The target was a DUF4325 domain-containing protein from Methanobrevibacter: MVLIKLKEEFGVDLGSRSYAVKLFENLKNSSSKTTIDFEGIEFVSRSFSQEYLNSRLMADFEMEEINVPDAVRKMFNVVLKNNDIDMRY

The starting design was a 64-residue minibinder: NLEEVEVAMTKFIKGQGVQDDKEFDKSLEDFKKKFPGVDQSLIDENTPIVREVILEFAADNYNQ

Predicted structure:
Amino acid sequence: MVLIKLKEEFGVDLGSRSYAVKLFENLKNSSSKTTIDFEGIEFVSRSFSQEYLNSRLMADFEMEEINVPDAVRKMFNVVLKNNDIDMRY
Amino acid sequence: NLEEVEVAMTKFIKGQGVQDDKEFDKSLEDFKKKFPGVDQSLIDENTPIVREVILEFAADNYNQ
Repeated sequence: MVLIKLKEEFGVDLGSRSYAVKLFENLKNSSSKTTIDFEGIEFVSRSFSQEYLNSRLMADFEMEEINVPDAVRKMFNVVLKNNDIDMRY
Repeated sequence: NLEEVEVAMTKFIKGQGVQDDKEFDKSLEDFKKKFPGVDQSLIDENTPIVREVILEFAADNYNQ
């Protein structure tokens, strides 16, 4: 089981697509369930959200998200709606 | 670039607590005044996307 705390890795502001790219590069060889902890995240950009959700959909390993703040959930839902992605947050 | 402009617009307008289209339009004009060097075509391209995000945030705050 892998736990990644985004605040500790990237700070409170997930404003760049590159952060999502880096995150999934670090998970590329994961063989176990990965938990992504959004605790303390204050902002996610549309571009980060798009990259994160696309990469999550394509991932072939088990993932879950915990402690997702309302601001993050709202942005993810906007991106899911605009891209017709069948996922729920 | 386009991503940087979108982020700057979203942060600025969200920070003003916009609740409807009229407040959005005012906040966007204030953004243009504060950042006069930003390419207008990048602002225009991002405006529909940023408007949707901001107004969705306002709606979700009311619903729970």

The site combined loop residues of the target, including Asp13, Glu42, Phe43 and Ser45, with helical ones, including Arg17, Arg46, Ser47 and a stretch from Asp70 to Lys81. The binder's first helix lay against the target's Phe43 and nearby polar groups, and its third against the target's Lys74, Met75 and Val78. Every structure and binding effect described here was predicted by computation, not measured. Each design was compared with the working design, the best so far, initially the starting sequence.

The first design had methionine in place of Glu6 and arginine in place of Lys11, both in the first helix. Glu6 had formed a salt bridge with the target's Arg46, while Lys11 had paired with its Asp13 and touched its Phe43. Assessed for binding, the variant was predicted to hold less strongly than the working design. No reliable pose emerged, so the loss of charge pairing at position 6 was only a possible cause.

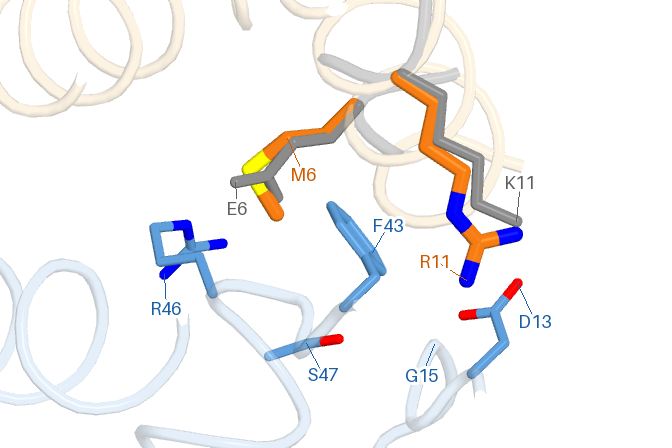
Methionine 6 and arginine 11 overlaid on the earlier pose near target Asp13, Phe43 and Arg46, with old side chains gray, new ones orange and target residues blue. In every panel, a dashed line is a polar contact in that particular model; the discussion ignores those that don't recur across predictions.

Next came arginine in place of Glu6, the partner of target Arg46, and asparagine in place of Glu52, a third-helix residue that had grazed the target's Val78 and Asn82. With these edits, predicted binding was weaker. The binder could not be placed with confidence, but two facing arginines would be expected to repel each other.

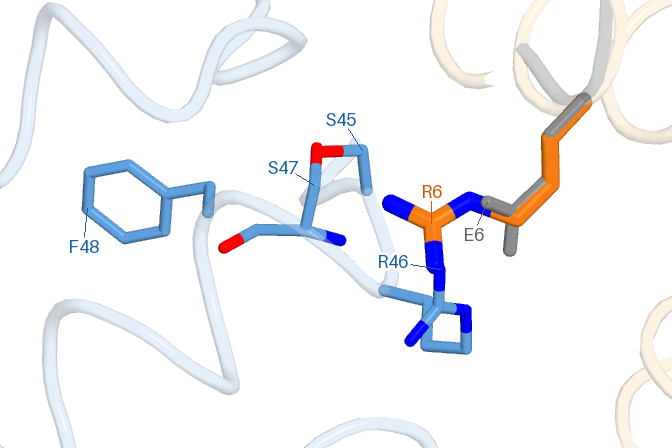
Arginine in place of Glu6, overlaid on the earlier pose near target Ser45, Arg46 and Ser47.

The third design put phenylalanine in place of Thr10, which had rested on the target's Phe43 from the first helix. Predicted affinity was greatly improved, and this became the working design. Phe10 reached both Phe43 and Ala71 of the target, suggesting that its ring covered nonpolar surface that threonine could not. Elsewhere, binder Glu6 gained contact with target Ser45 and a hydrogen bond to the Arg46 backbone, binder Lys11 gained a salt bridge to target Glu42, and binder Glu56 left target Val78.

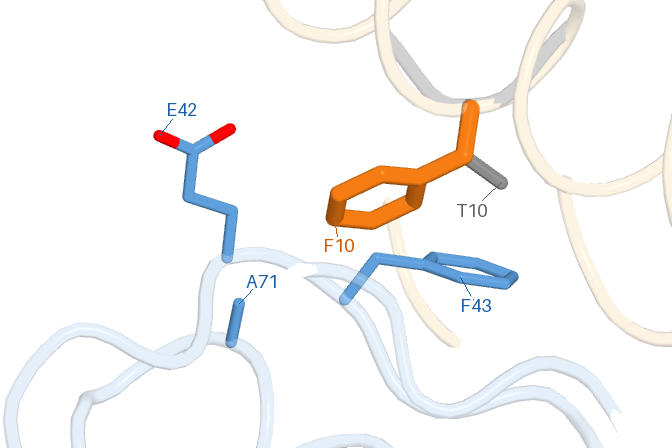
Phenylalanine in place of Thr10 beside target Glu42, Phe43 and Ala71, with the old binder overlaid on the new pose.

Aspartate in place of Glu3 was combined with glutamate in place of Asp60. In the first helix, Glu3 had touched the target's Gly15 and hydrogen-bonded to its Ser47; in the third, Asp60 had paired with target Lys74. The variant was computed to bind less strongly than the working design. Those contacts survived, but the longer Glu60 approached the target's Asp70, so repulsion between acids may have contributed.

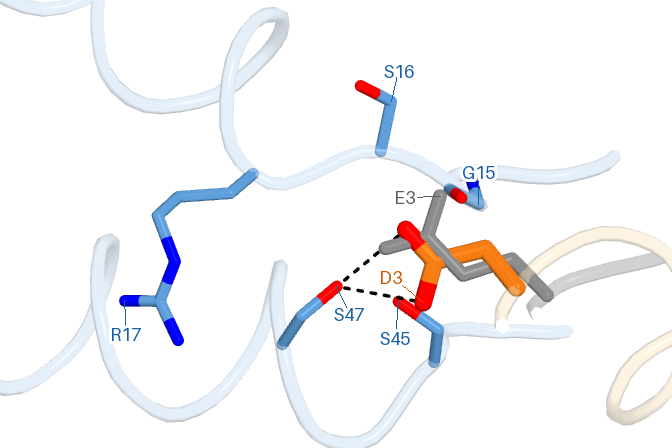
Aspartate in place of Glu3, with target Gly15, Arg17 and Ser47.

Another design carried tyrosine in place of Val7 and valine in place of Glu56, residues that had lain against the target's Phe43 and Lys74, respectively. With both edits present, modelled binding was far weaker, and the pose was uncertain. Tyrosine may have been too bulky beside Phe43, although the shorter side chain at position 56 could also have been responsible.

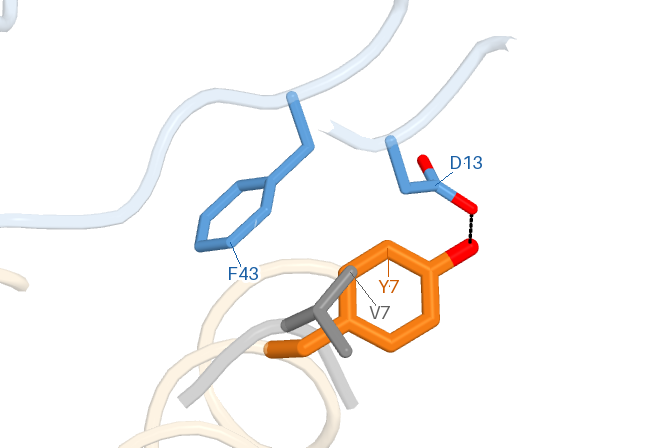
Tyrosine in place of Val7, with target Asp13 and Phe43.

Proline in place of Glu3 came with arginine in place of Glu6. Glu3 had met the target's Gly15 and Ser47, and Glu6 its Phe43, Ser45 and Arg46 backbone. Predicted affinity was severely compromised. Without a dependable pose, chemistry offered the only clues: proline cannot make glutamate's side-chain hydrogen bonds, and arginine again brought positive charge toward target Arg46.

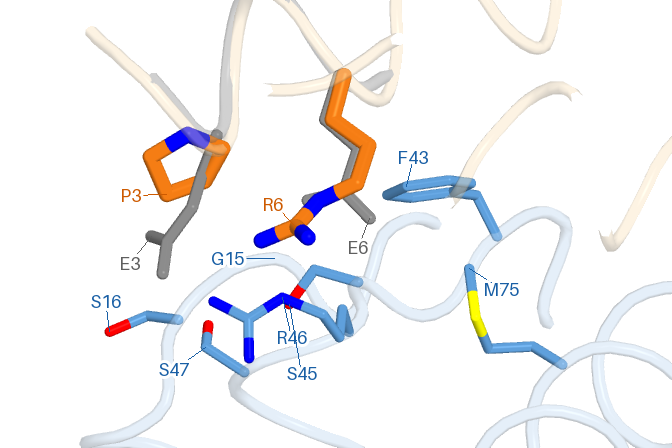
Proline 3 and arginine 6 overlaid on the earlier pose near target Gly15, Phe43, Arg46 and Ser47.

The seventh design had histidine in place of Glu6, which had hydrogen-bonded to the target's Arg46 backbone, and glutamate in place of Ile49, which had met its Arg46 and Met75 from the third helix. This variant was predicted to bind far less strongly. It found no settled pose, plausibly because one edit disturbed a hydrogen bond while the other set a charge against nonpolar surface.

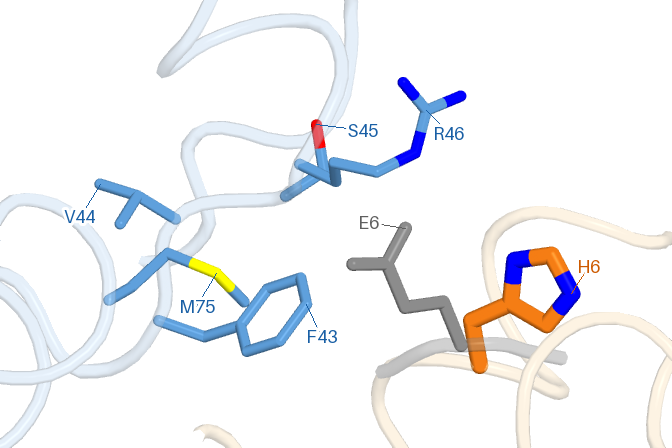
Histidine in place of Glu6, overlaid on the earlier pose near target Phe43, Ser45 and Arg46.

Alanine in place of Glu3 was then paired with glutamate in place of Asp60. The old residues had engaged the target's Gly15 and Ser47, and its Lys74, respectively. With this pair, computed binding was weaker than for the working design. Ala3 still touched Gly15 but lost the hydrogen bond to Ser47, while Glu60 kept the salt bridge and again neared target Asp70. Either change could have carried the cost.

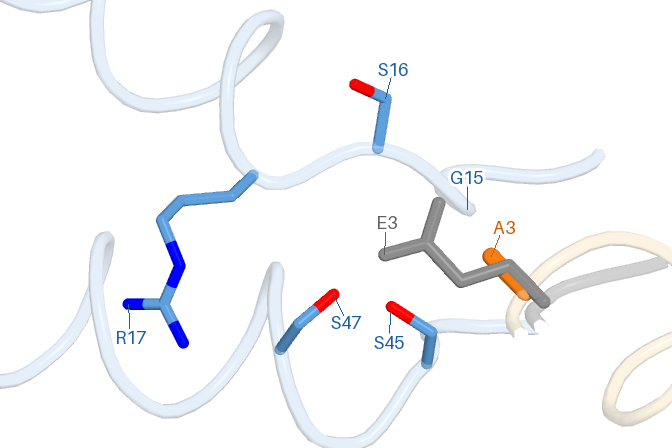
Alanine in place of Glu3, with target Gly15, Ser16 and Ser47.

In the third helix, aspartate in place of Ile49 accompanied tyrosine in place of Glu52. Ile49 had touched the target's Arg46 and Met75, while Glu52 had rested on its Val78 and paired with its Lys81. Expected affinity was severely compromised. No trustworthy pose resulted, but the edits probably sacrificed both a hydrophobic contact and a salt bridge.

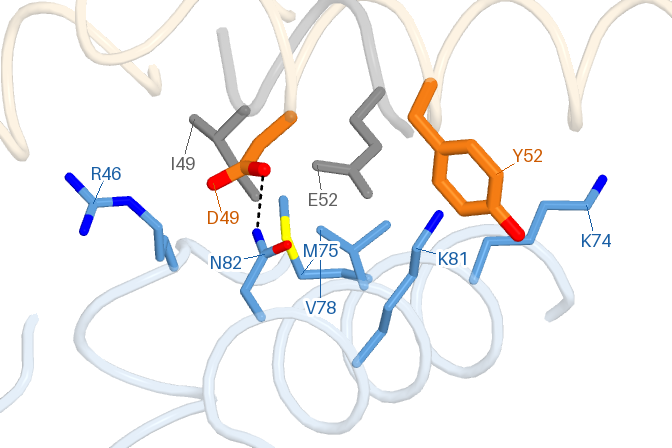
Aspartate 49 and tyrosine 52, with target Arg46, Met75, Val78 and Lys81.

The tenth design put leucine in place of both Val7 and Phe57. Val7 had touched the target's Phe43, and Phe57 its Asp70, Ala71 and Lys74. The variant was predicted to bind more strongly and became the working design. Leu7 reached target Asp13 as well as Phe43, and Leu57 kept the ring's former partners. Among other shifts, binder Glu3 traded contact with target Gly15 for a hydrogen bond to the Arg17 backbone, and binder Phe10 left target Ala71. Leucine's longer reach at position 7 may have helped, but neither edit was tested alone.

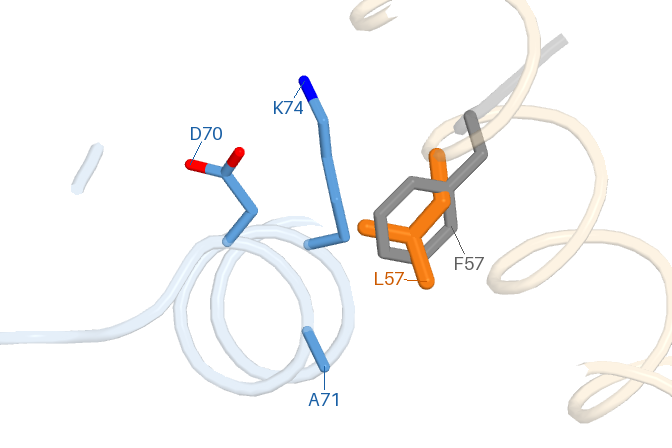
Leucine in place of Phe57, with target Asp70, Ala71 and Lys74.

A single edit followed, aspartate in place of Glu52, which had lain on the target's Val78 and formed a salt bridge with its Lys81. With aspartate there, predicted binding was weaker. Asp52 only brushed Val78 and lost the bridge, suggesting that the charge needed glutamate's extra methylene to reach its partner.

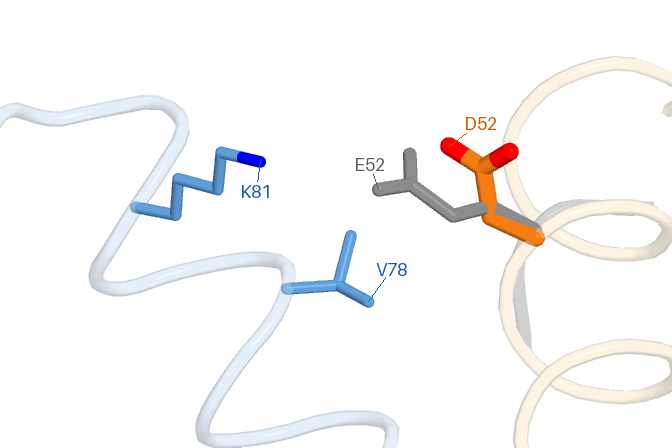
Aspartate in place of Glu52, with target Val78 and Lys81.

The next design had tyrosine in place of both Phe10 and Val53. Phe10 had contacted the target's Phe43, and Val53, in the third helix, its Met75 and Val78. Modelled affinity was severely compromised. Tyr10 stayed on Phe43, while Tyr53 reached target Phe43, Ala71 and Met75 and hydrogen-bonded to the Ala71 backbone. However, binder Glu56 and Leu57 lost contact with target Lys74 and Asp70, respectively. The large ring at position 53 may have wedged the helix away.

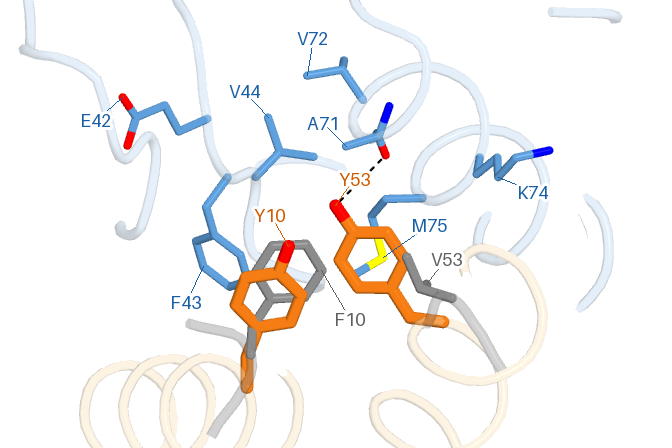
Tyrosines 10 and 53, with target Phe43, Ala71 and Met75.

Tyrosine in place of Phe10 was also tried with valine in place of Ile49. Phe10 had met the target's Phe43, and Ile49 its Arg46, Met75 and Val78. This variant was computed to bind more strongly, and both edits entered the working design. Tyr10 retained Phe43, Val49 kept only Met75, and binder Glu3 gained contact with target Ser16. These contacts did not readily explain the gain or show which edit supplied it.

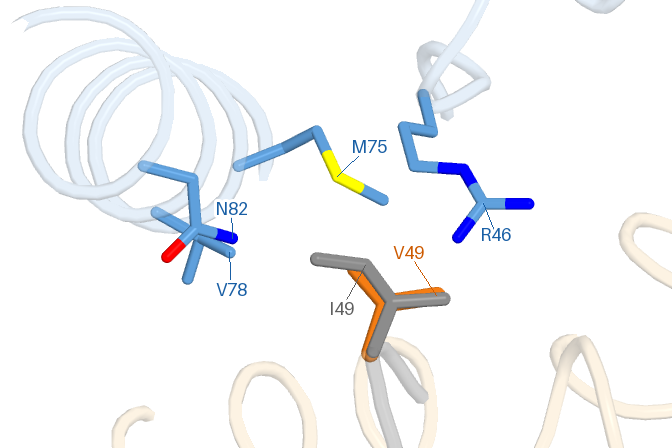
Valine in place of Ile49, with target Arg46, Met75 and Val78.

Proline in place of Glu45 was combined with methionine in place of Val53, both in the third helix. Glu45 had scarcely reached the target's Arg46, whereas Val53 had sat against its Lys74 and Met75. With these edits, predicted binding was far weaker. Pro45 remained peripheral, Met53 added target Ala71, and binder Asp60 came close to target Asp70. Crowding at position 53, or distortion of the helix by proline, may have been responsible.

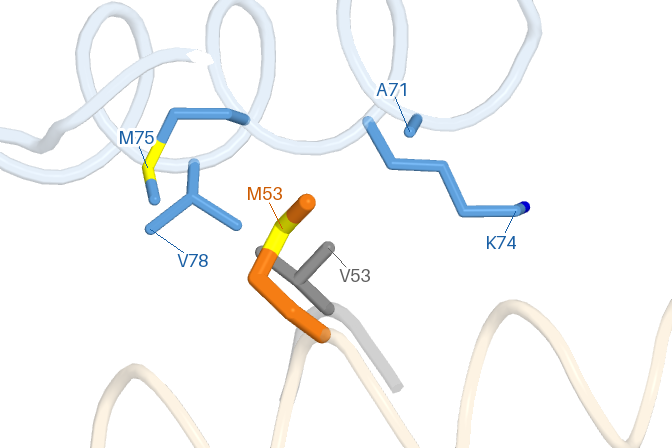
Methionine in place of Val53, with target Ala71, Lys74 and Met75.

Another design put phenylalanine in place of Leu2, which had grazed the target's Arg46, and lysine in place of Glu52, the partner of its Val78 and Lys81. Computed affinity was compromised. Phe2 stayed at the margin, and Lys52 still touched Val78 but could not pair with Lys81. The charge reversal seemed the likelier cause, consistent with the earlier loss of this bridge.

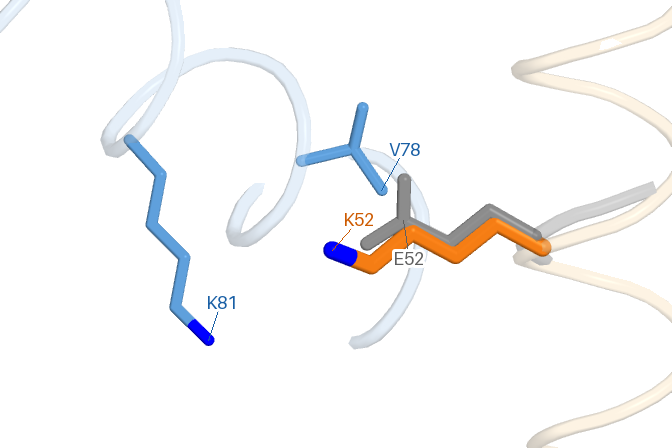
Lysine in place of Glu52, with target Val78 and Lys81.

Arginine in place of Leu57 altered a residue that had nestled against the target's Asp70, Ala71 and Lys74. The variant was predicted to bind far less strongly than the working design. Arg57 made no lasting contact, and the salt bridges from binder Glu52 and Asp60 disappeared. A long cation was apparently ill suited beside target Lys74 and unsettled the neighbouring contacts.

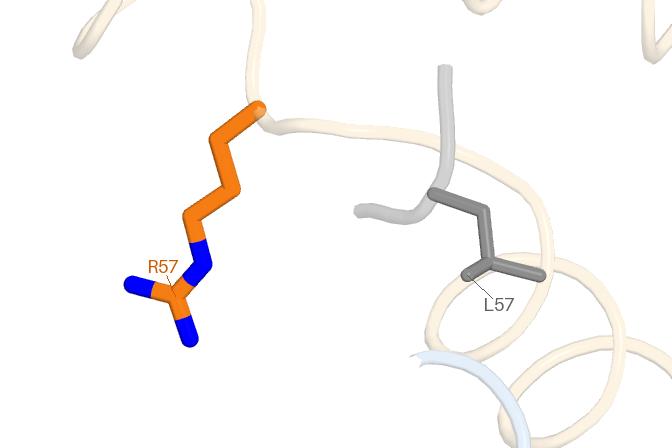
Arginine in place of Leu57, with the old binder overlaid on the new pose.

Glycine in place of Glu6 was joined by proline in place of Leu57. Glu6 had engaged the target's Phe43, Ser45 and Arg46, and Leu57 its Asp70, Ala71 and Lys74. With both edits, modelled binding was far weaker. No convincing pose was found. Besides removing contacting side chains, glycine and proline tend to destabilize helices, so both binding helices may have suffered.

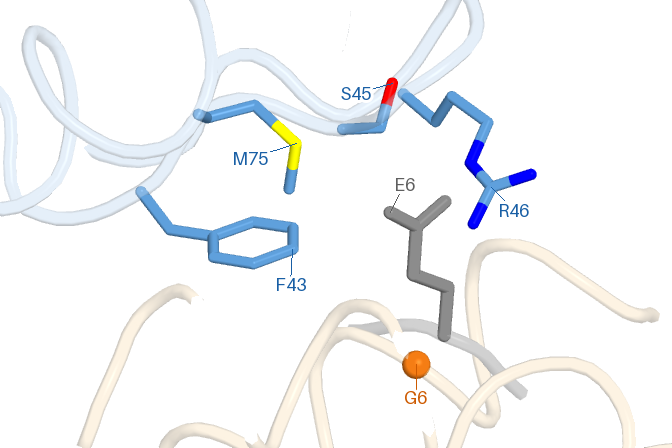
Glycine in place of Glu6, with target Phe43, Ser45 and Arg46.

The best design overall was the thirteenth, with leucine in place of Val7 and Phe57, tyrosine in place of Thr10 and valine in place of Ile49. It was predicted to bind far more strongly than the start, through a confidently modelled interface.

Its sequence was: NLEEVELAMYKFIKGQGVQDDKEFDKSLEDFKKKFPGVDQSLIDENTPVVREVILELAADNYNQ

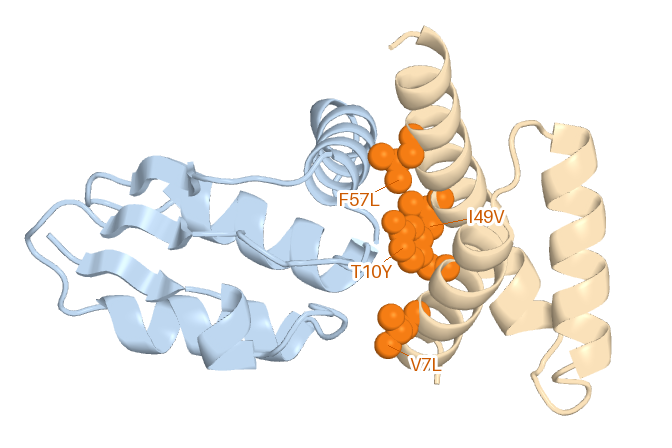
The final complex, with the target pale blue, the binder pale orange and side chains that differ from the start as orange spheres.

In the binder's first helix, the predictions favored an aromatic ring at position 10 against target Phe43, the clearest gain from a single edit, with leucine alongside at 7. Around these they favored keeping Glu3 for hydrogen bonds to target Arg17 and Ser47, Glu6 for the target's Arg46 backbone, and Lys11 for its Asp13 and Glu42, although these three were only changed in paired edits.

In the third helix, they favored modest aliphatic side chains: valines at 49 and 53 against target Met75, and leucine at 57 against its Ala71 and Lys74. The flanking acids appeared to need particular lengths, with glutamate at 52 reaching target Lys81 and aspartate at 60 pairing with target Lys74. Predicted binding fell in designs with bulky residues at 53, tyrosine at 7, acids at 49, positive charge at 6, 52 or 57, or proline or glycine in the contacting helices.